# Designing a nanobody against the S1 domain of ribonuclease G

The surface this binder covers is a patch of strands and adjoining loops on the S1 motif domain of ribonuclease G from Escherichia coli O6:H1. The binder is a 116-residue nanobody, whose framework carries three variable loops, CDR1 to CDR3. All structures and binding effects here are predicted, not measured.

Target sequence: GNIYKGRVSRVLPGMQAAFVDIGLDKAAFLHASDIMPHTECVAGEEQKQFTVRDISELVRQGQDLMVQVVKDPLGTKGARLTTDITLPSR

Starting nanobody: QLQLVESGGGLVQAGGSMRLSCAASGTYDIIASGWHRQAPGKQRELVAKIVDDTPSYDDSVKGRFTISRDNTKNTVYLQMNSLKVEDTAVYYCAAVPWDDDGEEYWGQGTQVTVSS

Structure prediction before any mutation:
């Protein structure tokens, strides 16, 4: 999927998620489990612990971040995002 | 305006089963739905959520609770099996529609009481 520099428009603690503005008609959706922890030394172990943390500890309203689309927008639905950026191998 | 109506709560014996329902009214597409619970004197906690048909669960309920969604009825369910006294709480439905405001909407809550 495409990679964008997005800006968090709203943090949704009840769903452990955020809406992210990536410049499209609809805001895109980013779930806490799709956010890579910034401060891990052992990714698997620390990422497991961070995926149960509050979304408000992972992102803030107004924050810029790099995101990749994992589901394209469809009709009235916005894109679904991840911060785990995957580039194609050569 | 999205409105959520929970139903299905009540009294059940430990080891029993109960299904909660949350019907959403209005003309919104729902991206995410979830169930939270609040036991007396405790903080409200997320129990289960379903985001674009992908469920996830708190560790305390994995294997016992199942969240599901019927998109044709805009209704989300929580099937609760092997209930324990510690599952006693007010259960709240929450949902996020696809719109520009990105708001979370909450139901009024339904009491679940598990007796030993």
């Amino acid at each position: 999927g495409n990679i964008y520099k997005g800006r968090v428009s709203r943090v949704l603690p009840g769903m452990q998620a955020a809406f992210v503005d990536i410049g499209l008609d609809k805001a895109a959706f980013l779930h806490a489990s799709d956010i890579m922890p910034h401060t891990e030394c052992v990714a698997g172990e620390e990422q497991k612990q961070f995926t149960v943390r509050d979304i408000s500890e992972l992102v803030r309203q107004g924050q810029d971040l790099m995101v990749q689309v994992v589901k394209d927008p469809l009709g009235t639905k916005g894109a679904r995002l991840t911060t785990d950026i995957t580039l194609p191998s050569r | 305006q999205l409105q959520l109506v929970e139903s299905g709560g009540g009294l059940v014996q430990a080891g029993g089963s109960m299904r909660l329902s949350c019907a959403a009214s209005g003309t919104y597409d729902i991206i995410a739905s979830g169930w939270h619970r609040q036991a007396p004197g405790k903080q409200r906690e997320l129990v289960a959520k379903i985001v674009d048909d992908t469920p996830s669960y708190d560790d305390s309920v994995k294997g016992r609770f199942t969240i599901s969604r019927d998109n044709t009825k805009n209704t989300v369910y929580l099937q609760m099996n092997s209930l324990k006294v510690e599952d006693t709480a007010v259960y709240y439905c929450a949902a996020v529609p696809w719109d520009d405001d990105g708001e979370e909407y909450w139901g009024q809550g339904t009491q679940v009481t598990v007796s030993s």

Numbering runs sequentially along each chain and follows no antibody scheme. The target's strands contribute R10, L12, Q16, F19, F29, H31, K71 and R80 to the patch, and its loops add P13, G14, M15, A27, F50, T76, K77, G78 and A79. The surface thus mixes hydrophobic side chains with positive charges.

Each candidate makes one replacement in the running best and is compared with it. At first the running best is the starting nanobody, which has no reliably predicted position on the target.

## Candidate 1: D101G

Is D101G harmful or helpful?

Result: Neither, apparently, as predicted binding stays about the same.

The replacement removes a negative charge from CDR3 and allows the backbone more freedom. Neither version is placed on the target with confidence, so there are no contacts to compare. The binder keeps D101.

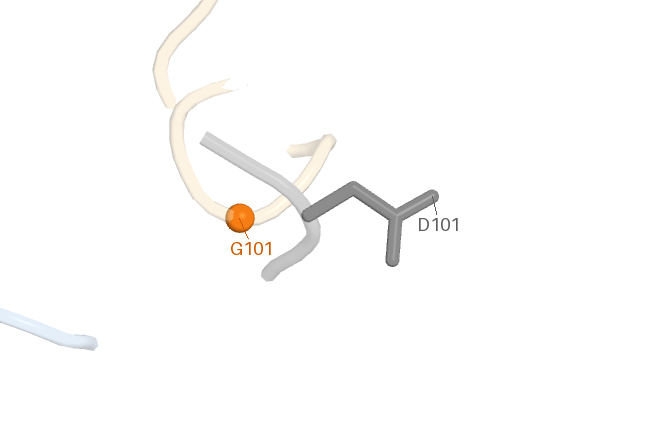
Close-up of D101G, with the old side chain gray and the new residue orange; target residues, blue in these views, are too distant to appear here. These views use one predicted model apiece and draw its polar contacts as dashes; some don't hold up in repeat predictions, and the text doesn't count them.

## Candidate 2: E104A

What happens to binding in the E104A variant?

Result: It is predicted to go down.

Alanine cuts this CDR3 glutamate back to a methyl group. The loss suggests that its length or charge is useful, but with both placements uncertain, contacts cannot say which. The binder keeps E104.

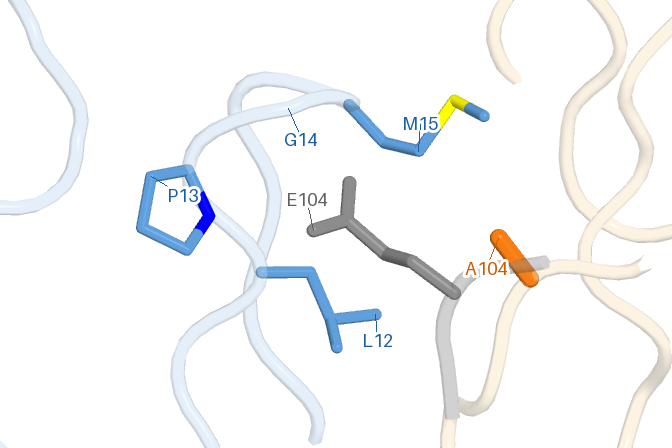
E104A, shown with target L12, P13, G14 and M15.

## Candidate 3: T54Q

Would you expect T54Q to loosen this binder's hold on the target?

Result: No, the predicted hold is essentially unchanged.

A short, branched polar side chain in CDR2 gives way to a longer amide. How the nanobody sits on the target remains unresolved, and the replacement is dropped.

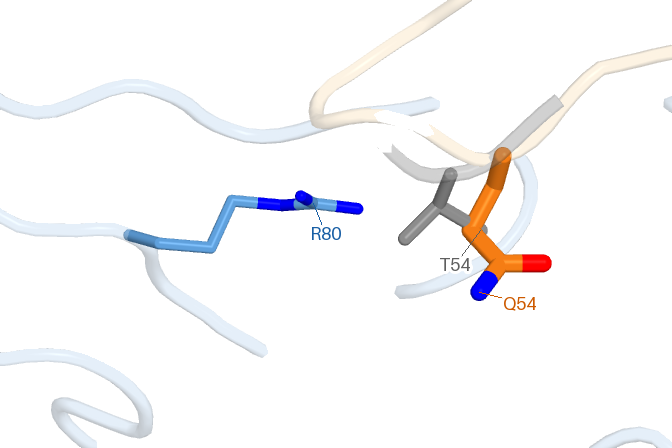
T54Q, shown with target R80.

## Candidate 4: V51I

Can you say what V51I does to the interaction with the target?

Result: Nothing notable; the modelled interaction is much as before.

Isoleucine adds one carbon at this CDR2 position while staying branched and hydrophobic. No dependable binding arrangement emerges, and the starting nanobody remains the running best.

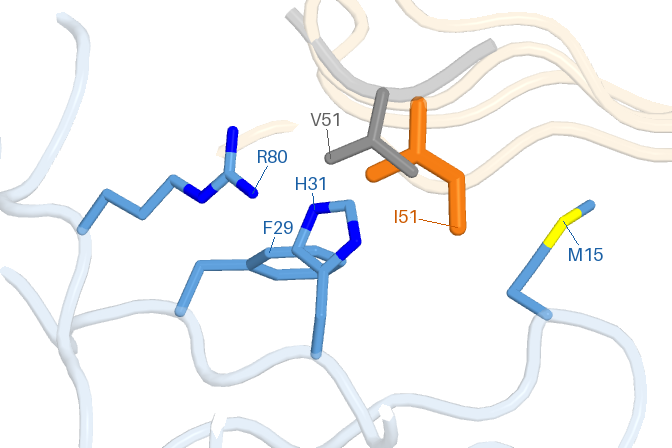
V51I, shown with target M15, F29, H31 and R80.

## Candidate 5: G102S

What's the likely effect of G102S?

Result: No real change in binding is predicted.

Serine puts a small hydroxyl-bearing side chain where CDR3 had none. The binder's position is uncertain with either residue, and serine is not carried forward.

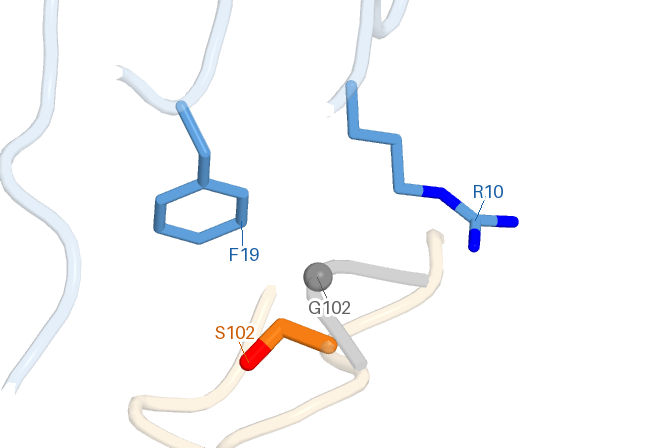
G102S, shown with target R10 and F19.

## Candidate 6: V51E

Would you expect V51E to destabilise the binder–target complex?

Result: No, its computed stability stays about the same.

A negative charge in CDR2 might seem to suit a target patch bearing lysines and arginines. However, the model still cannot place the binder reliably, so it offers no evidence of a charge pair. The binder keeps V51.

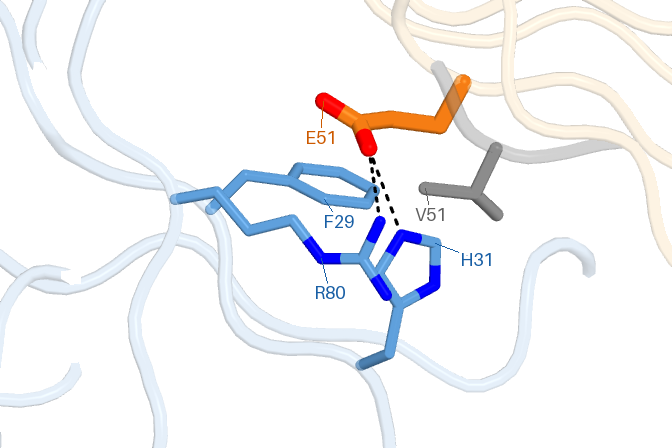
V51E, shown with target F29, H31 and R80.

## Candidate 7: G102H

Is G102H harmful or helpful?

Result: Helpful, apparently, since predicted binding improves.

The nanobody now takes up a credible position, with H102 in CDR3 resting against target F19 and A27. Histidine offers a compact, flat ring with polar nitrogens. That combination may suit this spot, reaching a surface that glycine and serine are too small to cover. G102H becomes the running best.

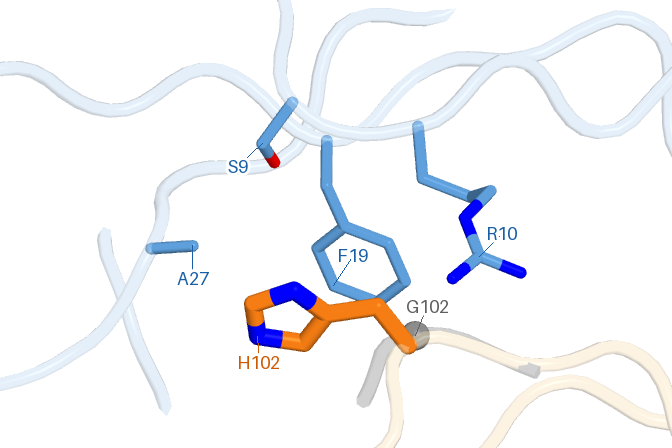
G102H, shown with target S9, R10, F19 and A27.

## Candidate 8: E103D

What happens to binding in the E103D variant?

Result: It is expected to go up.

Both glutamate and aspartate at this CDR3 position form a salt bridge, a pairing of opposite charges, with target R10. The contacts alone therefore do not explain the gain. Aspartate is one carbon shorter and may give up less freedom in making the same pair. The running best is now G102H/E103D.

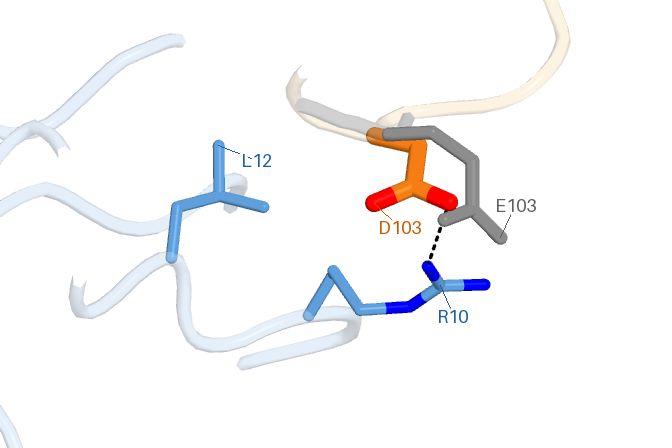
E103D, shown with target R10 and L12.

## Candidate 9: I31P

Would you expect I31P to loosen this binder's hold on the target?

Result: Yes, the predicted hold loosens greatly.

In the running best, I31 of CDR1 lies against the aromatic ring of target F29. With proline, the binder no longer has a reliable placement. Proline restricts the backbone and lacks an amide hydrogen, so it may distort the loop as well as disturb a hydrophobic contact. The binder keeps I31.

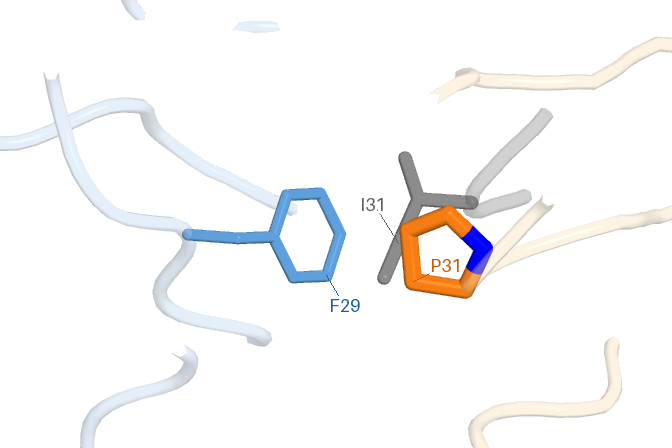
I31P, shown with target F29.

## Candidate 10: E104L

What does E104L do to the interaction with the target?

Result: It sharply weakens the modelled interaction.

Binder E104 in CDR3 fits against target L12 and G14 and hydrogen-bonds to the backbone of target G14 and M15. The leucine variant cannot be placed with confidence. Neither leucine nor the earlier alanine has a side chain able to make those bonds, which plausibly accounts for both losses. E104 stays.

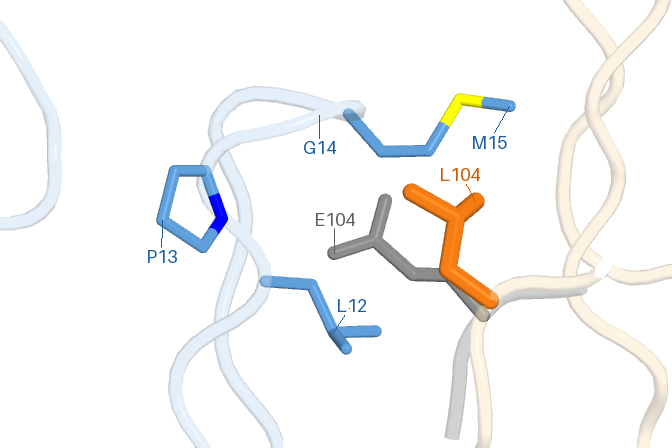
E104L, shown with target L12, P13, G14 and M15.

## Candidate 11: D29Y

What's the likely effect of D29Y?

Result: A large loss in binding is predicted.

D29 in CDR1 sits against target K77, putting a negative side chain near a positive one. Tyrosine is neutral and much bulkier, and with it the binding arrangement becomes uncertain. Lost charge, crowding or both could be responsible. The replacement is dropped.

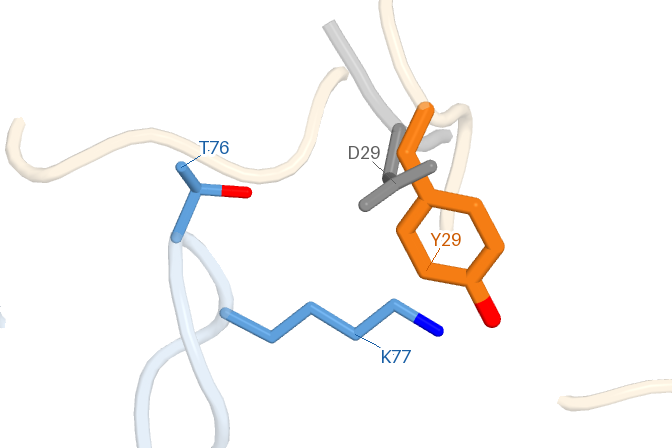
D29Y, with the variant laid onto the earlier design's pose beside target T76 and K77.

## Candidate 12: H102M

Would you expect H102M to destabilise the binder–target complex?

Result: Yes, the complex is predicted to be far less stable.

The CDR3 ring that meets target F19 and A27 gives way to a flexible, nonpolar chain, and the model loses its clear placement of the binder. Hydrophobic character alone seems insufficient here, so histidine's shape or polarity probably matters. The binder keeps H102.

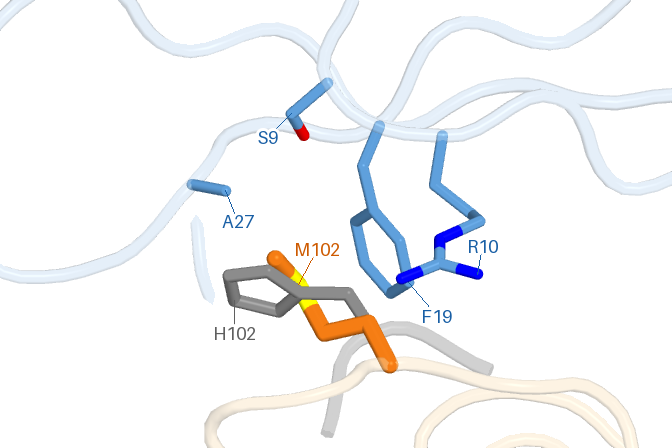
H102M, shown with target S9, R10, F19 and A27.

## Candidate 13: D29N

Is D29N harmful or helpful?

Result: Very harmful, according to the prediction.

Asparagine is nearly the same size as the CDR1 aspartate that touches target K77, yet it too leaves the binder without a dependable position. Since tyrosine and asparagine both remove the negative charge, charge is a likelier common cause than bulk. D29 stays.

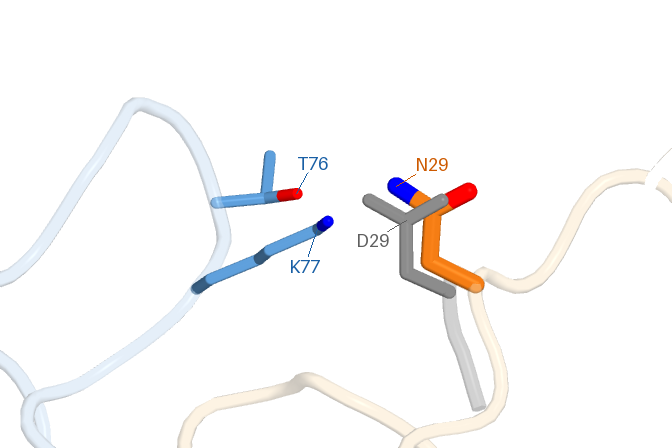
D29N, with the variant superimposed on the earlier design's pose beside target T76 and K77.

## Candidate 14: I31V

What happens to binding in the I31V variant?

Result: Computed binding goes down.

Valine preserves the CDR1 contact with target F29, and binder H102 gains a contact with target R10. Neither explains the decline, though valine, one carbon smaller, may cover the aromatic ring less fully. The running best keeps I31.

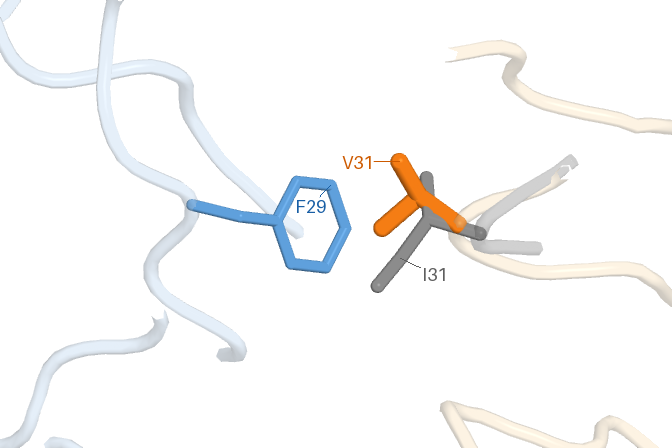
I31V, shown with target F29.

## Candidate 15: K49N

Would you expect K49N to loosen this binder's hold on the target?

Result: Yes, the modelled hold loosens.

K49 in CDR2 only grazes target M15 and H31. Asparagine makes a hydrogen bond to the backbone of target M15. Elsewhere, binder I31 gains contact with target F19, while binder W98 loses contact with target F29. The lost aromatic contact may outweigh the gains, so a new hydrogen bond has to be judged along with the rest of the interface. The replacement is not kept.

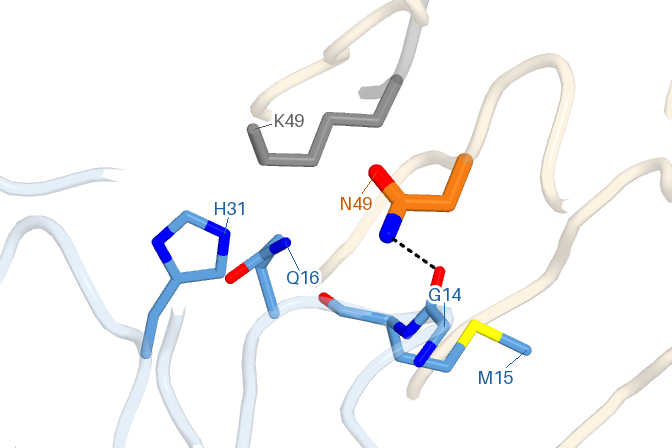
K49N, shown with target G14, M15, Q16 and H31.

## Candidate 16: H102Y

Can you say what H102Y does to the interaction with the target?

Result: It loosens the predicted interaction severely.

Histidine in CDR3 lies against target F19 and A27, whereas the tyrosine variant has no trustworthy placement. Tyrosine is also aromatic, but its larger ring and hydroxyl may not fit. Taken with glycine, serine and methionine, this suggests a preference for histidine's particular size and polarity. H102 stays.

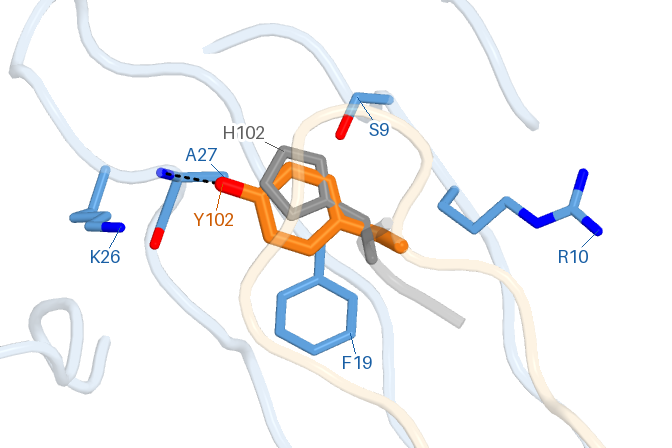
H102Y, shown with target S9, R10, F19, K26 and A27.

## Candidate 17: K49Q

What's the likely effect of K49Q?

Result: A large gain in binding is predicted.

Where lysine merely brushes target M15 and H31, glutamine at this CDR2 position settles against both. It also hydrogen-bonds to target H31 and to the backbone of target M15. That methionine gains a contact with binder A94 and loses one with binder A32.

Glutamine has the same amide group as asparagine on a chain one carbon longer. The extra reach probably lets it engage both target residues at once, which asparagine does not. The running best becomes K49Q/G102H/E103D.

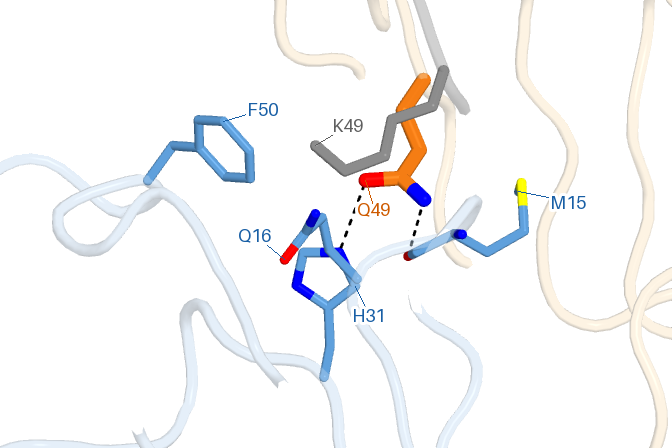
K49Q, shown with target M15, Q16, H31 and F50.

## Candidate 18: V96S

Would you expect V96S to destabilise the binder–target complex?

Result: Yes, the modelled complex is less stable.

V96 in CDR3 nestles among target L12, M15 and F19, all hydrophobic. The smaller, polar serine only skims the first two. Target M15 also loses its packing with binder Q49 and A94, although it regains binder A32. This cluster appears to need a nonpolar side chain large enough to fill it. The binder keeps V96.

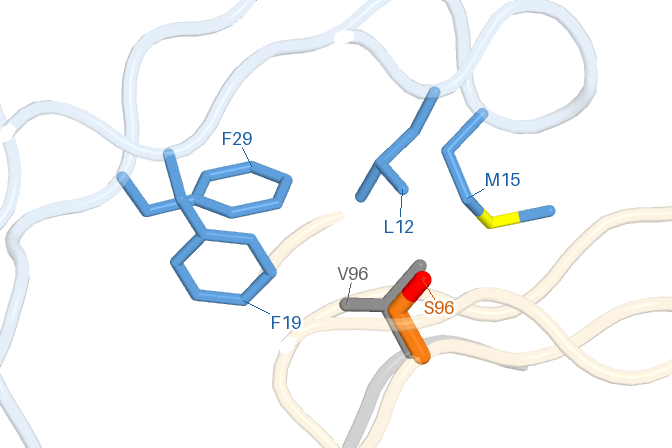
V96S, shown with target L12, M15, F19 and F29.

## Candidate 19: G34H

Is G34H harmful or helpful?

Result: Harmful, apparently, with a large drop in predicted binding.

G34 in CDR1 hardly reaches target M15. Histidine presses against it, and binder I31 picks up target F19. However, binder Q49 loses both its packing and its backbone hydrogen bond with target M15, and binder H36 no longer rests against target G14. Glycine probably leaves room for this target loop, which a ring would push away from its other partners. The replacement is dropped.

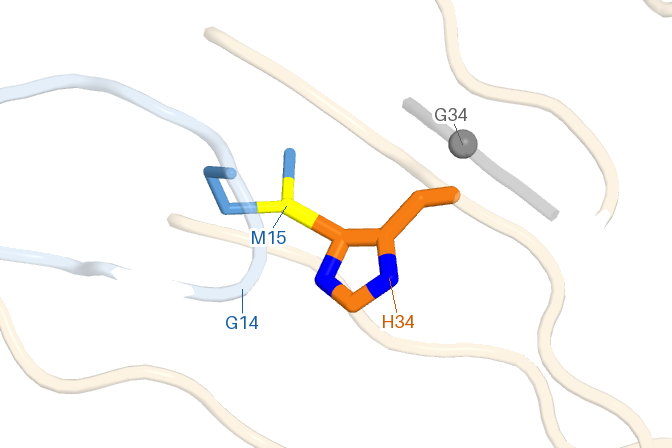
G34H, shown with target G14 and M15.

## The overall best: K49Q/G102H/E103D

Final nanobody: QLQLVESGGGLVQAGGSMRLSCAASGTYDIIASGWHRQAPGKQRELVAQIVDDTPSYDDSVKGRFTISRDNTKNTVYLQMNSLKVEDTAVYYCAAVPWDDDHDEYWGQGTQVTVSS

This design is predicted to bind far better than the starting nanobody, although confidence in its modelled interface is only moderate.

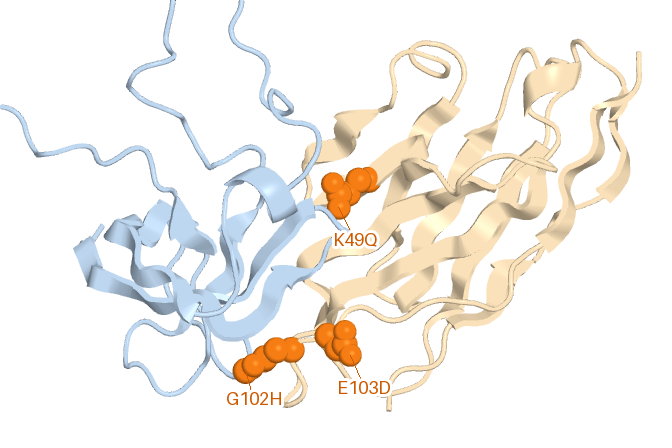
The whole final complex, with the target pale blue, the binder pale orange and the side chains from K49Q/G102H/E103D as orange spheres.

## What this target wants from a binder

At the target's G14–M15 loop, the predictions favor polar side chains that can hydrogen-bond to the backbone. Binder Q49, E104 and framework H36 fill that role, with Q49 also bonding to target H31. Binder A94 lies against target M15 and framework W106 against target G14, while glycine at binder position 34 seems to leave the loop room.

Over target L12, M15, F19 and F29, they favor closely fitting hydrophobic groups, namely valine at binder position 96 and isoleucine at 31. Binder W98 spans target F19, F29, K77 and G78, though no candidate tests it. Binder V51 meets target F29 and H31, but its apparent tolerance of change comes only from uncertain models. Beside target F19 and A27, histidine is the best residue tried at binder position 102.

Near the target's positive charges, the predictions favor aspartates. Binder D103 pairs with target R10, and the untested D52 with target K71 and R80. Binder D29 lies against target K77 and hydrogen-bonds to target T76.

The predictions argue against neutralising binder position 29, putting a nonpolar residue at 104, shrinking the hydrophobic side chains at 31 or 96, placing proline at 31 or adding a bulky ring at 34. They also disfavor methionine or tyrosine at 102 and asparagine at 49. Length counts even within one chemical class, as the modelled interface prefers the longer amide at 49 and the shorter acid at 103.